Researcher: The target is a DUF6915 family protein from Alphaproteobacteria, possibly just one domain. The binder is a nanobody, numbered sequentially.

Target: MAHCYYHAVSSARKWGGDPVEYQHLHDWFDESKMLLADFRHRALRHHAEGIWKLQQNFGTTLLLSTGRIVPVRLIGEQHVLEDLGRIPSFADWALRIQPERWMAPPSRIREVEVA

Starting binder: QVQLVETGGGSVQAGDSLTLSCAASERISSFYLMGWYRQVPGKEREPVAALYVKYDHANYADSVEGRFTISRDNAKNTMYLRMSSLKPEDTAVYYCAARRRGRGGGPEEYWGQGTQVTVSS

Computed backbone of the complex, before any changes:
């Protein structure tokens, strides 16, 4: 089980402790695979704003069994860097999506107005 | 609101065993981390045992390794701490705690009221 979780093993190599102590943080990034089963699922969480959201879910620090305190931001940065080679913003992902009419308020509402 | 209730504390002699229970008002699987902490008056609360719930992995403080065992019964929503070979220095108030991911401002953290364990020489 420990070797099945590349990111958690990598975290333990960097900061110590058992890989399992990091696993919930790394699993969080990949939960979007339930919505889309290819690499584009990473658009949901693999960015700077996702790293901020990780901290909103799990706090800003991780206390290891060794007594060491590791900033959760660093663990999040590690995950995203390992998967992408860079830390994009959410906008970097979103600007690759072409705007479509359905993304704006429904035209039905505007068509039924008195004008 | 999640509630955690510890039971099983008491007074025993050195070398005896006790088992603490922590009954949760929700399924154990809703938490990513559960554990036991203890506090001696005038000292900071210290970790004793931790259970990484999804992976069923337990870590222990050095002072209790080999003597204490954390376990759970998912059907009863209950975590246990089996304490054997108790020593006077294990005397403390024992707390169970649980964490699940929050929705803002950090993780959701829950604590029991505590149960006294007293070990006499």
């Amino acid at each position: 089980m420990a070797h099945c979780y590349y990111h958690a093993v990598s975290s333990a190599r960097k900061w110590g402790g058992d890989p399992v102590e990091y696993q919930h943080l790394h699993d969080w990034f990949d939960e979007s695979k339930m919505l889309l089963a290819d690499f584009r699922h990473r658009a949901l969480r693999h960015h700077a704003e996702g790293i901020w959201k990780l901290q909103q879910n799990f706090g800003t620090t991780l206390l290891l069994s060794t007594g060491r305190i590791v900033p959760v931001r660093l663990i999040g940065e590690q995950h995203v860097l390992e998967d992408l080679g860079r830390i994009p913003s959410f906008a970097d992902w979103a600007l690759r999506i072409q705007p479509e009419r359905w993304m704006a308020p429904p035209s039905r509402i505007r068509e039924v107005e008195v004008a | 609101q999640v509630q955690l209730v510890e039971t099983g504390g008491g007074s025993v002699q050195a070398g005896d065993s006790l088992t603490l229970s922590c009954a949760a008002s929700e399924r154990i699987s809703s938490f990513y981390l559960m554990g036991w902490y203890r506090q001696v008056p005038g000292k900071e609360r210290e970790p004793v045992a931790a259970l990484y719930v999804k992976y069923d992995h337990a870590n222990y403080a050095d002072s209790v390794e080999g003597r204490f065992t954390i376990s759970r019964d998912n059907a009863k929503n209950t975590m246990y701490l089996r304490m054997s070979s108790l020593k006077p220095e294990d005397t403390a108030v024992y707390y169970c705690a649980a964490r699940r991911r929050g929705r803002g401002g950090g993780p959701e953290e829950y604590w029991g009221q505590g149960t006294q364990v007293t070990v006499s020489s």

Where do they meet?

Modeller: Mainly on target helices, around Val20 to Glu31 and Gln55 to Phe58. Every structure and outcome here is computed, and none is measured. The starting binder is our first reference.

Researcher: Give me a call on Arg101Lys with Gly106Asn: keep, cut, or indifferent?

Modeller: Cut; predicted binding is far worse. In CDR3, Arg101 pairs with target Glu31 and lies against Trp28, Asn57 and Phe58, while Gly106 hydrogen-bonds to Gln56, backbone to backbone. The mutant has no reliable placement. Lysine keeps the charge without the flat guanidinium, but either mutation could be responsible.

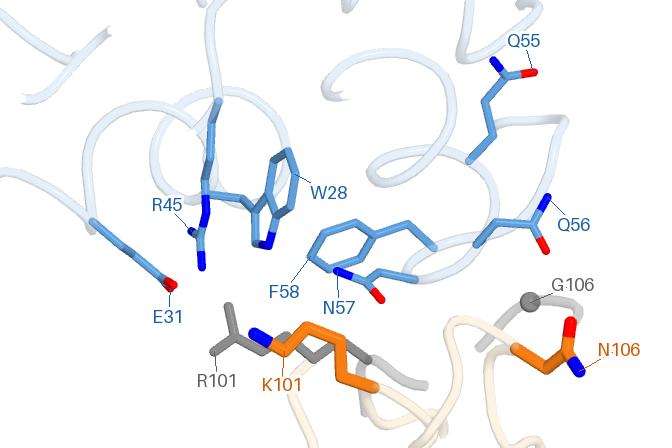
Arg101Lys and Gly106Asn, with old side chains gray, new ones orange, and target residues including Trp28, Glu31 and Gln56 blue. In every panel, a dashed line is a polar contact in that particular model; the discussion ignores those that don't recur across predictions.

Researcher: Would Tyr55His with Pro107Lys be considered affinity-maturing?

Modeller: No, predicted affinity erodes sharply. CDR2's Tyr55 rests on target Val20 and Gln23 and hydrogen-bonds to Asp27; CDR3's Pro107 meets Phe58. Docking becomes uncertain, perhaps because histidine falls short or lysine suits that nonpolar contact poorly.

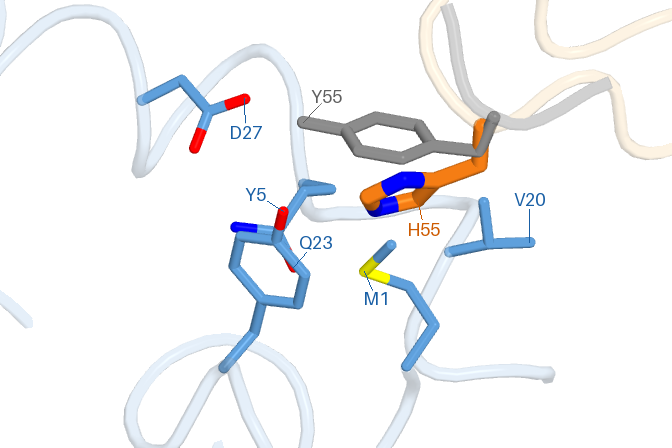
Tyr55His overlaid on the earlier pose, near target Val20, Gln23 and Asp27.

Researcher: Does the Tyr32Gly, Gly106Ala mutant bind more tightly than the reference?

Modeller: No; modelled binding is far weaker, without a dependable pose. Glycine removes the CDR1 ring that lies against target His24 and Phe58, and alanine may restrict the backbone beside Gln56.

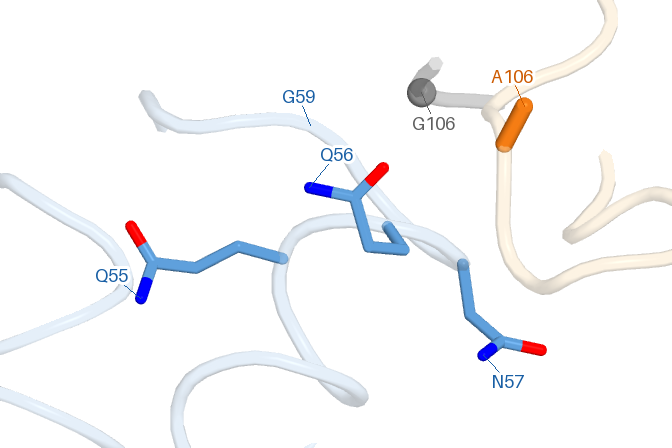
Gly106Ala overlaid on the earlier pose, near target Gln56 and Asn57.

Researcher: Your call on Tyr52Val with Tyr55Thr?

Modeller: Cut; predicted binding falls steeply. Both CDR2 rings cover target Val20, and Tyr52 also meets Glu21. No clear arrangement emerges, possibly because short, branched side chains cover too little of the helix.

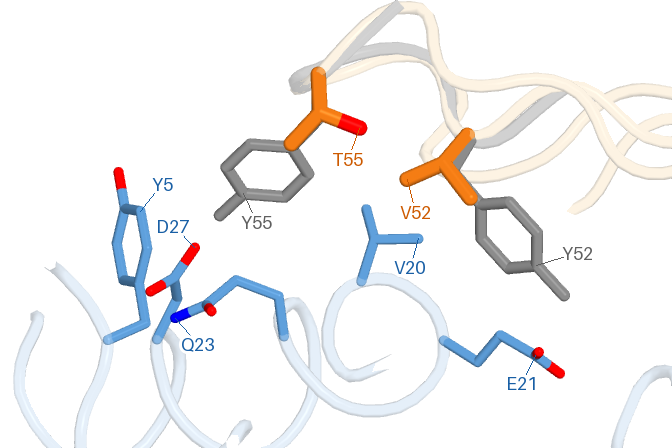
Tyr52Val and Tyr55Thr overlaid on the earlier pose, near target Val20, Glu21 and Asp27.

Researcher: Would Gly105Asp mature affinity?

Modeller: No, computed affinity drops greatly. Gly105 in CDR3 makes a backbone hydrogen bond to target Gln56. With aspartate, this binder cannot be placed reliably, so the cause stays unclear.

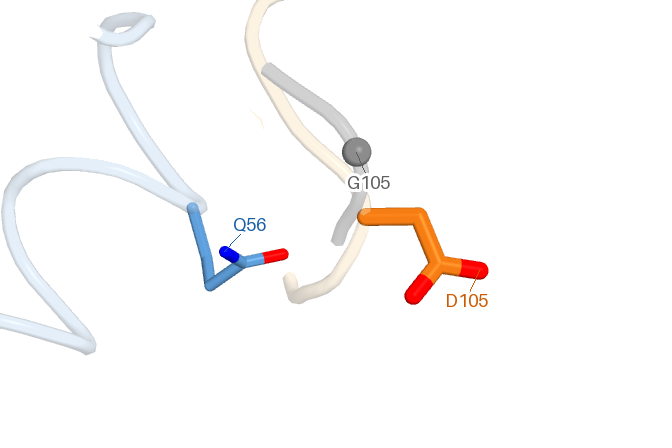
Gly105Asp overlaid on the earlier pose, beside target Gln56.

Researcher: Does Leu33Glu with Arg103Thr bind more tightly?

Modeller: Yes, it is predicted to, and becomes the reference. CDR1 position 33 has no lasting target contact either way, and CDR3 position 103 only grazes target Lys53 and Gln56. Binder Asn59 gains a hydrogen bond to Asp18. Removing positive charge near Lys53 might help, but the contacts explain little.

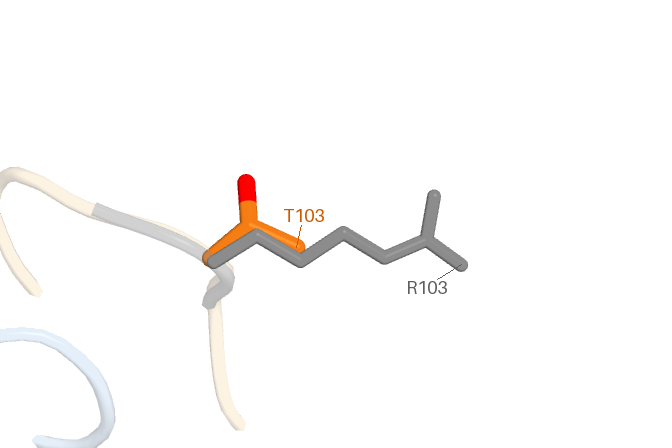
Arg103Thr, with no target residue near enough to draw.

Researcher: Keep or cut Gly105His with Gly106Thr?

Modeller: Cut; predicted binding is much worse, with no settled pose. Both glycines hydrogen-bond to target Gln56 through their backbones, and bulkier residues may hinder that close approach.

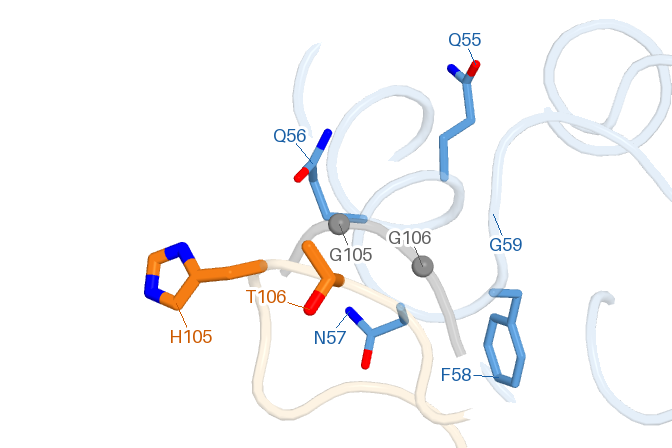
Gly105His and Gly106Thr near target Gln56, Asn57 and Phe58.

Researcher: Is Pro107Ala affinity-maturing?

Modeller: No, predicted affinity stays flat, so the reference stands. Alanine touches target Phe58 as proline does, suggesting the ring is dispensable. Binder Asn59 loses its bond to Asp18.

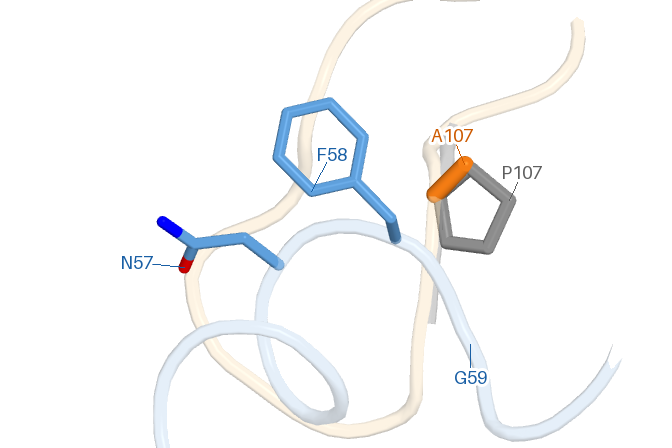
Pro107Ala near target Asn57 and Phe58.

Researcher: Does Asn59Thr with Pro107Ala bind more tightly?

Modeller: Yes, in the prediction, and both mutations carry forward. At CDR2 position 59, hydrogen bonds to target Asp18 and Glu21 give way to packing against them. Ala107 still meets Phe58, framework Pro47 gains contact with Leu63, and Arg101 leaves Trp28. Since Pro107Ala alone is neutral, threonine probably drives the gain, alone or in combination.

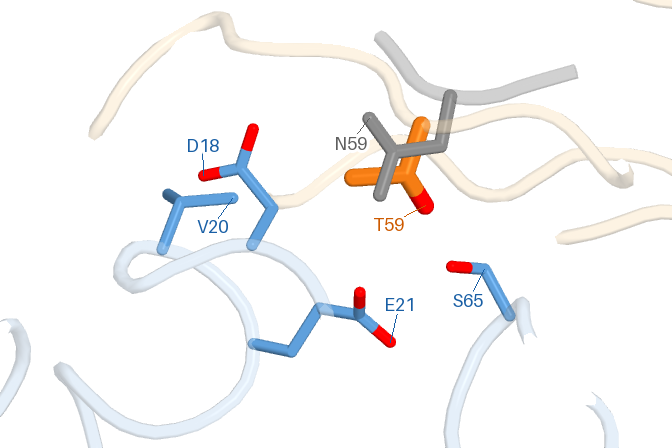
Asn59Thr near target Asp18, Glu21 and Ser65.

Researcher: What is the call on Gly104Pro?

Modeller: Cut; modelled binding worsens. CDR3's Gly104 bonds to the backbone of target Gln56. Proline, rigid and lacking an amide hydrogen, loses that contact, and Gly105 loses its bond too. New contacts from binder Tyr55 to His24 and Arg101 to Asn57 apparently cannot compensate.

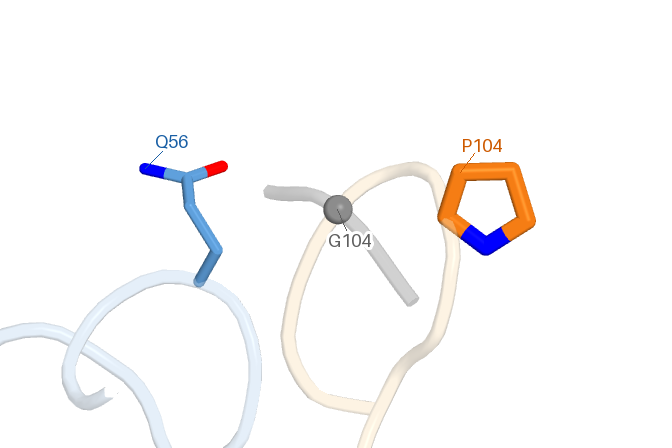
Gly104Pro beside target Gln56.

Researcher: Would Lys54Thr count as affinity-maturing?

Modeller: No, computed affinity is about level, and lysine stays. Threonine gives up CDR2's salt bridge with target Asp27, while binder Tyr55 gains a hydrogen bond to the His24 backbone. The bridge seems expendable, or that bond offsets it.

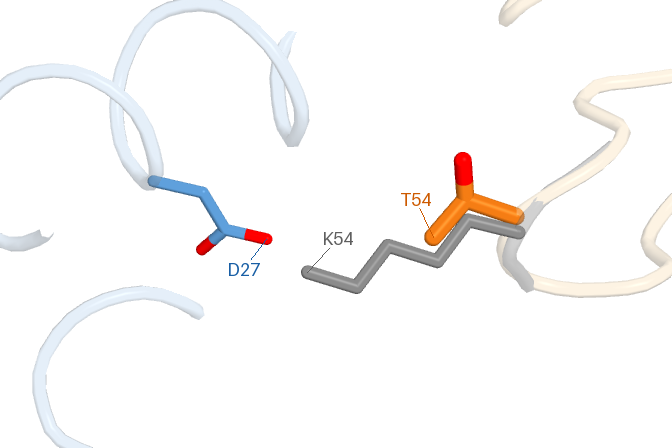
Lys54Thr beside target Asp27.

Researcher: Does Gly105Asp bind more tightly than the current reference?

Modeller: No; predicted binding is essentially unchanged, so glycine stays. The backbone bond to target Gln56 dwindles to a glancing contact. The same mutation is very costly in the starting binder, so tolerance appears to depend on the surrounding sequence.

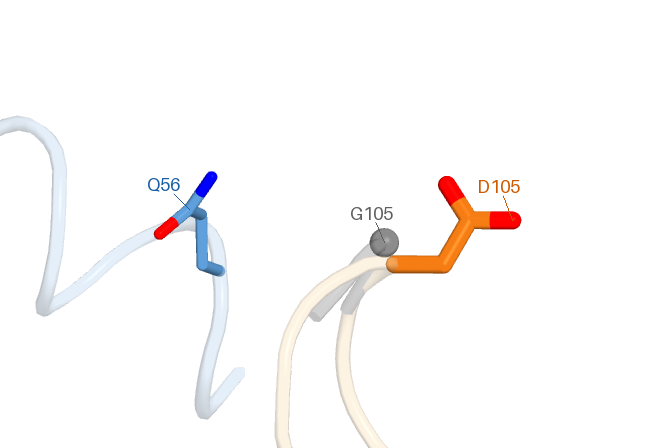
Gly105Asp beside target Gln56.

Researcher: Your call on Tyr55Ser with Thr59Asn?

Modeller: Cut; predicted binding deteriorates badly, and the placement is unreliable. Asparagine replaces the threonine against target Asp18 and Glu21, but earlier references dock with it. That casts suspicion on serine, probably too short to cover Val20 and reach Asp27.

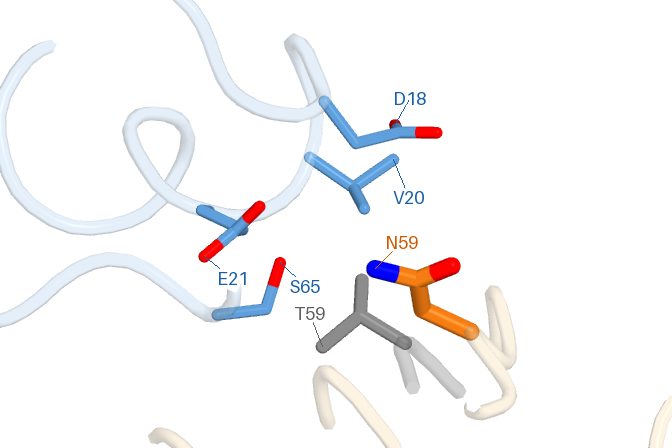
Thr59Asn near target Asp18, Glu21 and Ser65.

Researcher: Would Tyr52His mature affinity?

Modeller: Yes, predicted affinity improves, making this the reference. Histidine keeps the contacts with target Val20 and Glu21, and binder Tyr55 now also lies against His24. A smaller polar ring may suit this partly acidic patch and let CDR2 settle better.

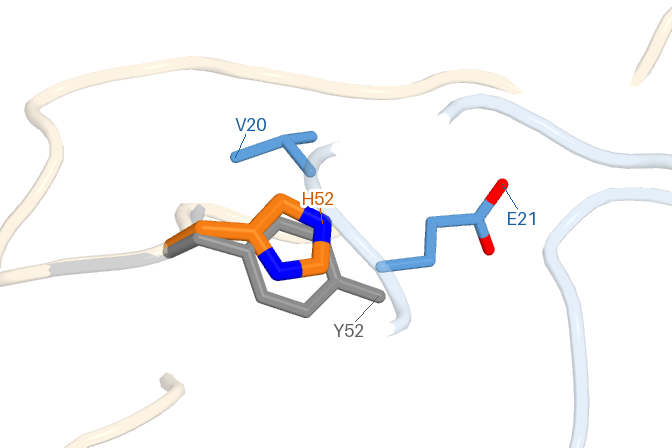
Tyr52His against target Val20 and Glu21.

Researcher: Does Gly102Ser with Thr103Val bind more tightly?

Modeller: No; modelled binding is weaker. In CDR3, serine keeps glycine's backbone bond to target Asn57, and position 103 shifts from brushing Gln56 to brushing Lys53. Gly104 loses its backbone bond to Gln56, which may explain the decline.

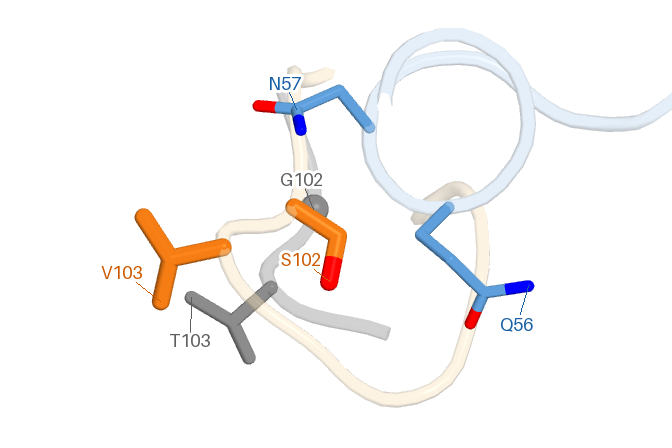
Gly102Ser and Thr103Val near target Gln56 and Asn57.

Researcher: Keep or cut Tyr32Ile with Tyr55Ser?

Modeller: Cut; predicted binding is far poorer, with no trustworthy pose. This removes one ring from target His24 and Phe58 and another from the helix spanning Val20 to Asp27. Their separate costs are unknown.

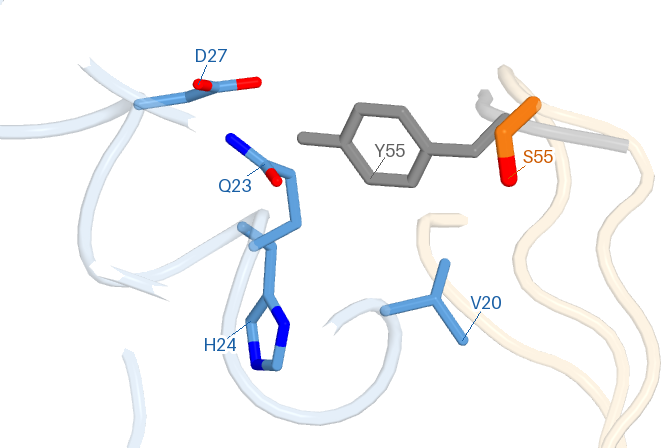
Tyr55Ser overlaid on the earlier pose, near target Val20, Gln23, His24 and Asp27.

Researcher: Is His57Trp with Ala107Ile affinity-maturing?

Modeller: No, computed affinity erodes severely. CDR2's His57 touches target Val20, while Ala107 meets Phe58 and bonds to the Asn57 backbone. The mutant docks ambiguously; either larger side chain might crowd its site.

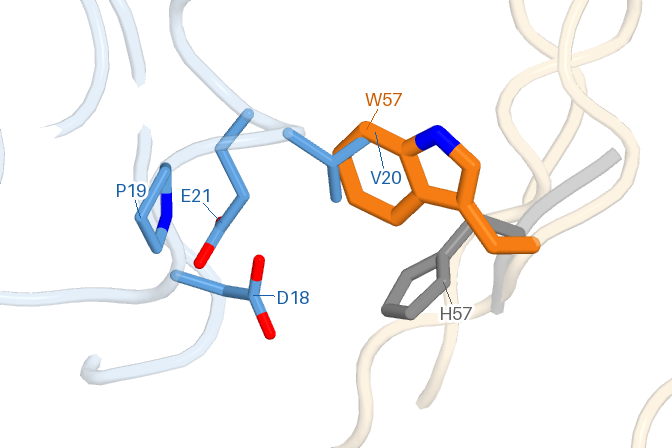
His57Trp overlaid on the earlier pose, near target Pro19, Val20 and Glu21.

Researcher: Which design is best overall?

Modeller: The one carrying Leu33Glu, Tyr52His, Asn59Thr, Arg103Thr and Pro107Ala. It is predicted to bind far better than the start, with a confidently modelled interface.

Final binder: QVQLVETGGGSVQAGDSLTLSCAASERISSFYEMGWYRQVPGKEREPVAALHVKYDHATYADSVEGRFTISRDNAKNTMYLRMSSLKPEDTAVYYCAARRRGTGGGAEEYWGQGTQVTVSS

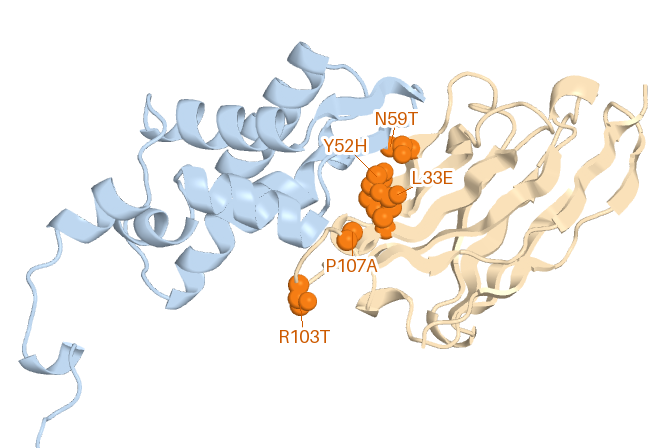
The final complex, with the target pale blue, the binder pale orange and mutated side chains as orange spheres.

Researcher: What does this target want from a binder?

Modeller: The predictions favor rings against its helices: binder Tyr32 on His24 and Phe58, His52 and His57 on Val20, and Tyr55 reaching Asp27, with Thr59 beside Asp18 and Glu21. In CDR3 they favor Arg101 paired with Glu31, despite nearby target Arg45, and glycines at 102, 104 and 106 bringing backbone to Gln56 and Asn57. Alanine or proline suits 107. Lys54 is negotiable, and Gly105 is in some backgrounds.

They argue against proline at 104, shrinking Tyr32 or Tyr55, and adding bulk at 57, 106 or 107. Apart from the proline, those warnings rest on paired mutations, so individual blame remains uncertain.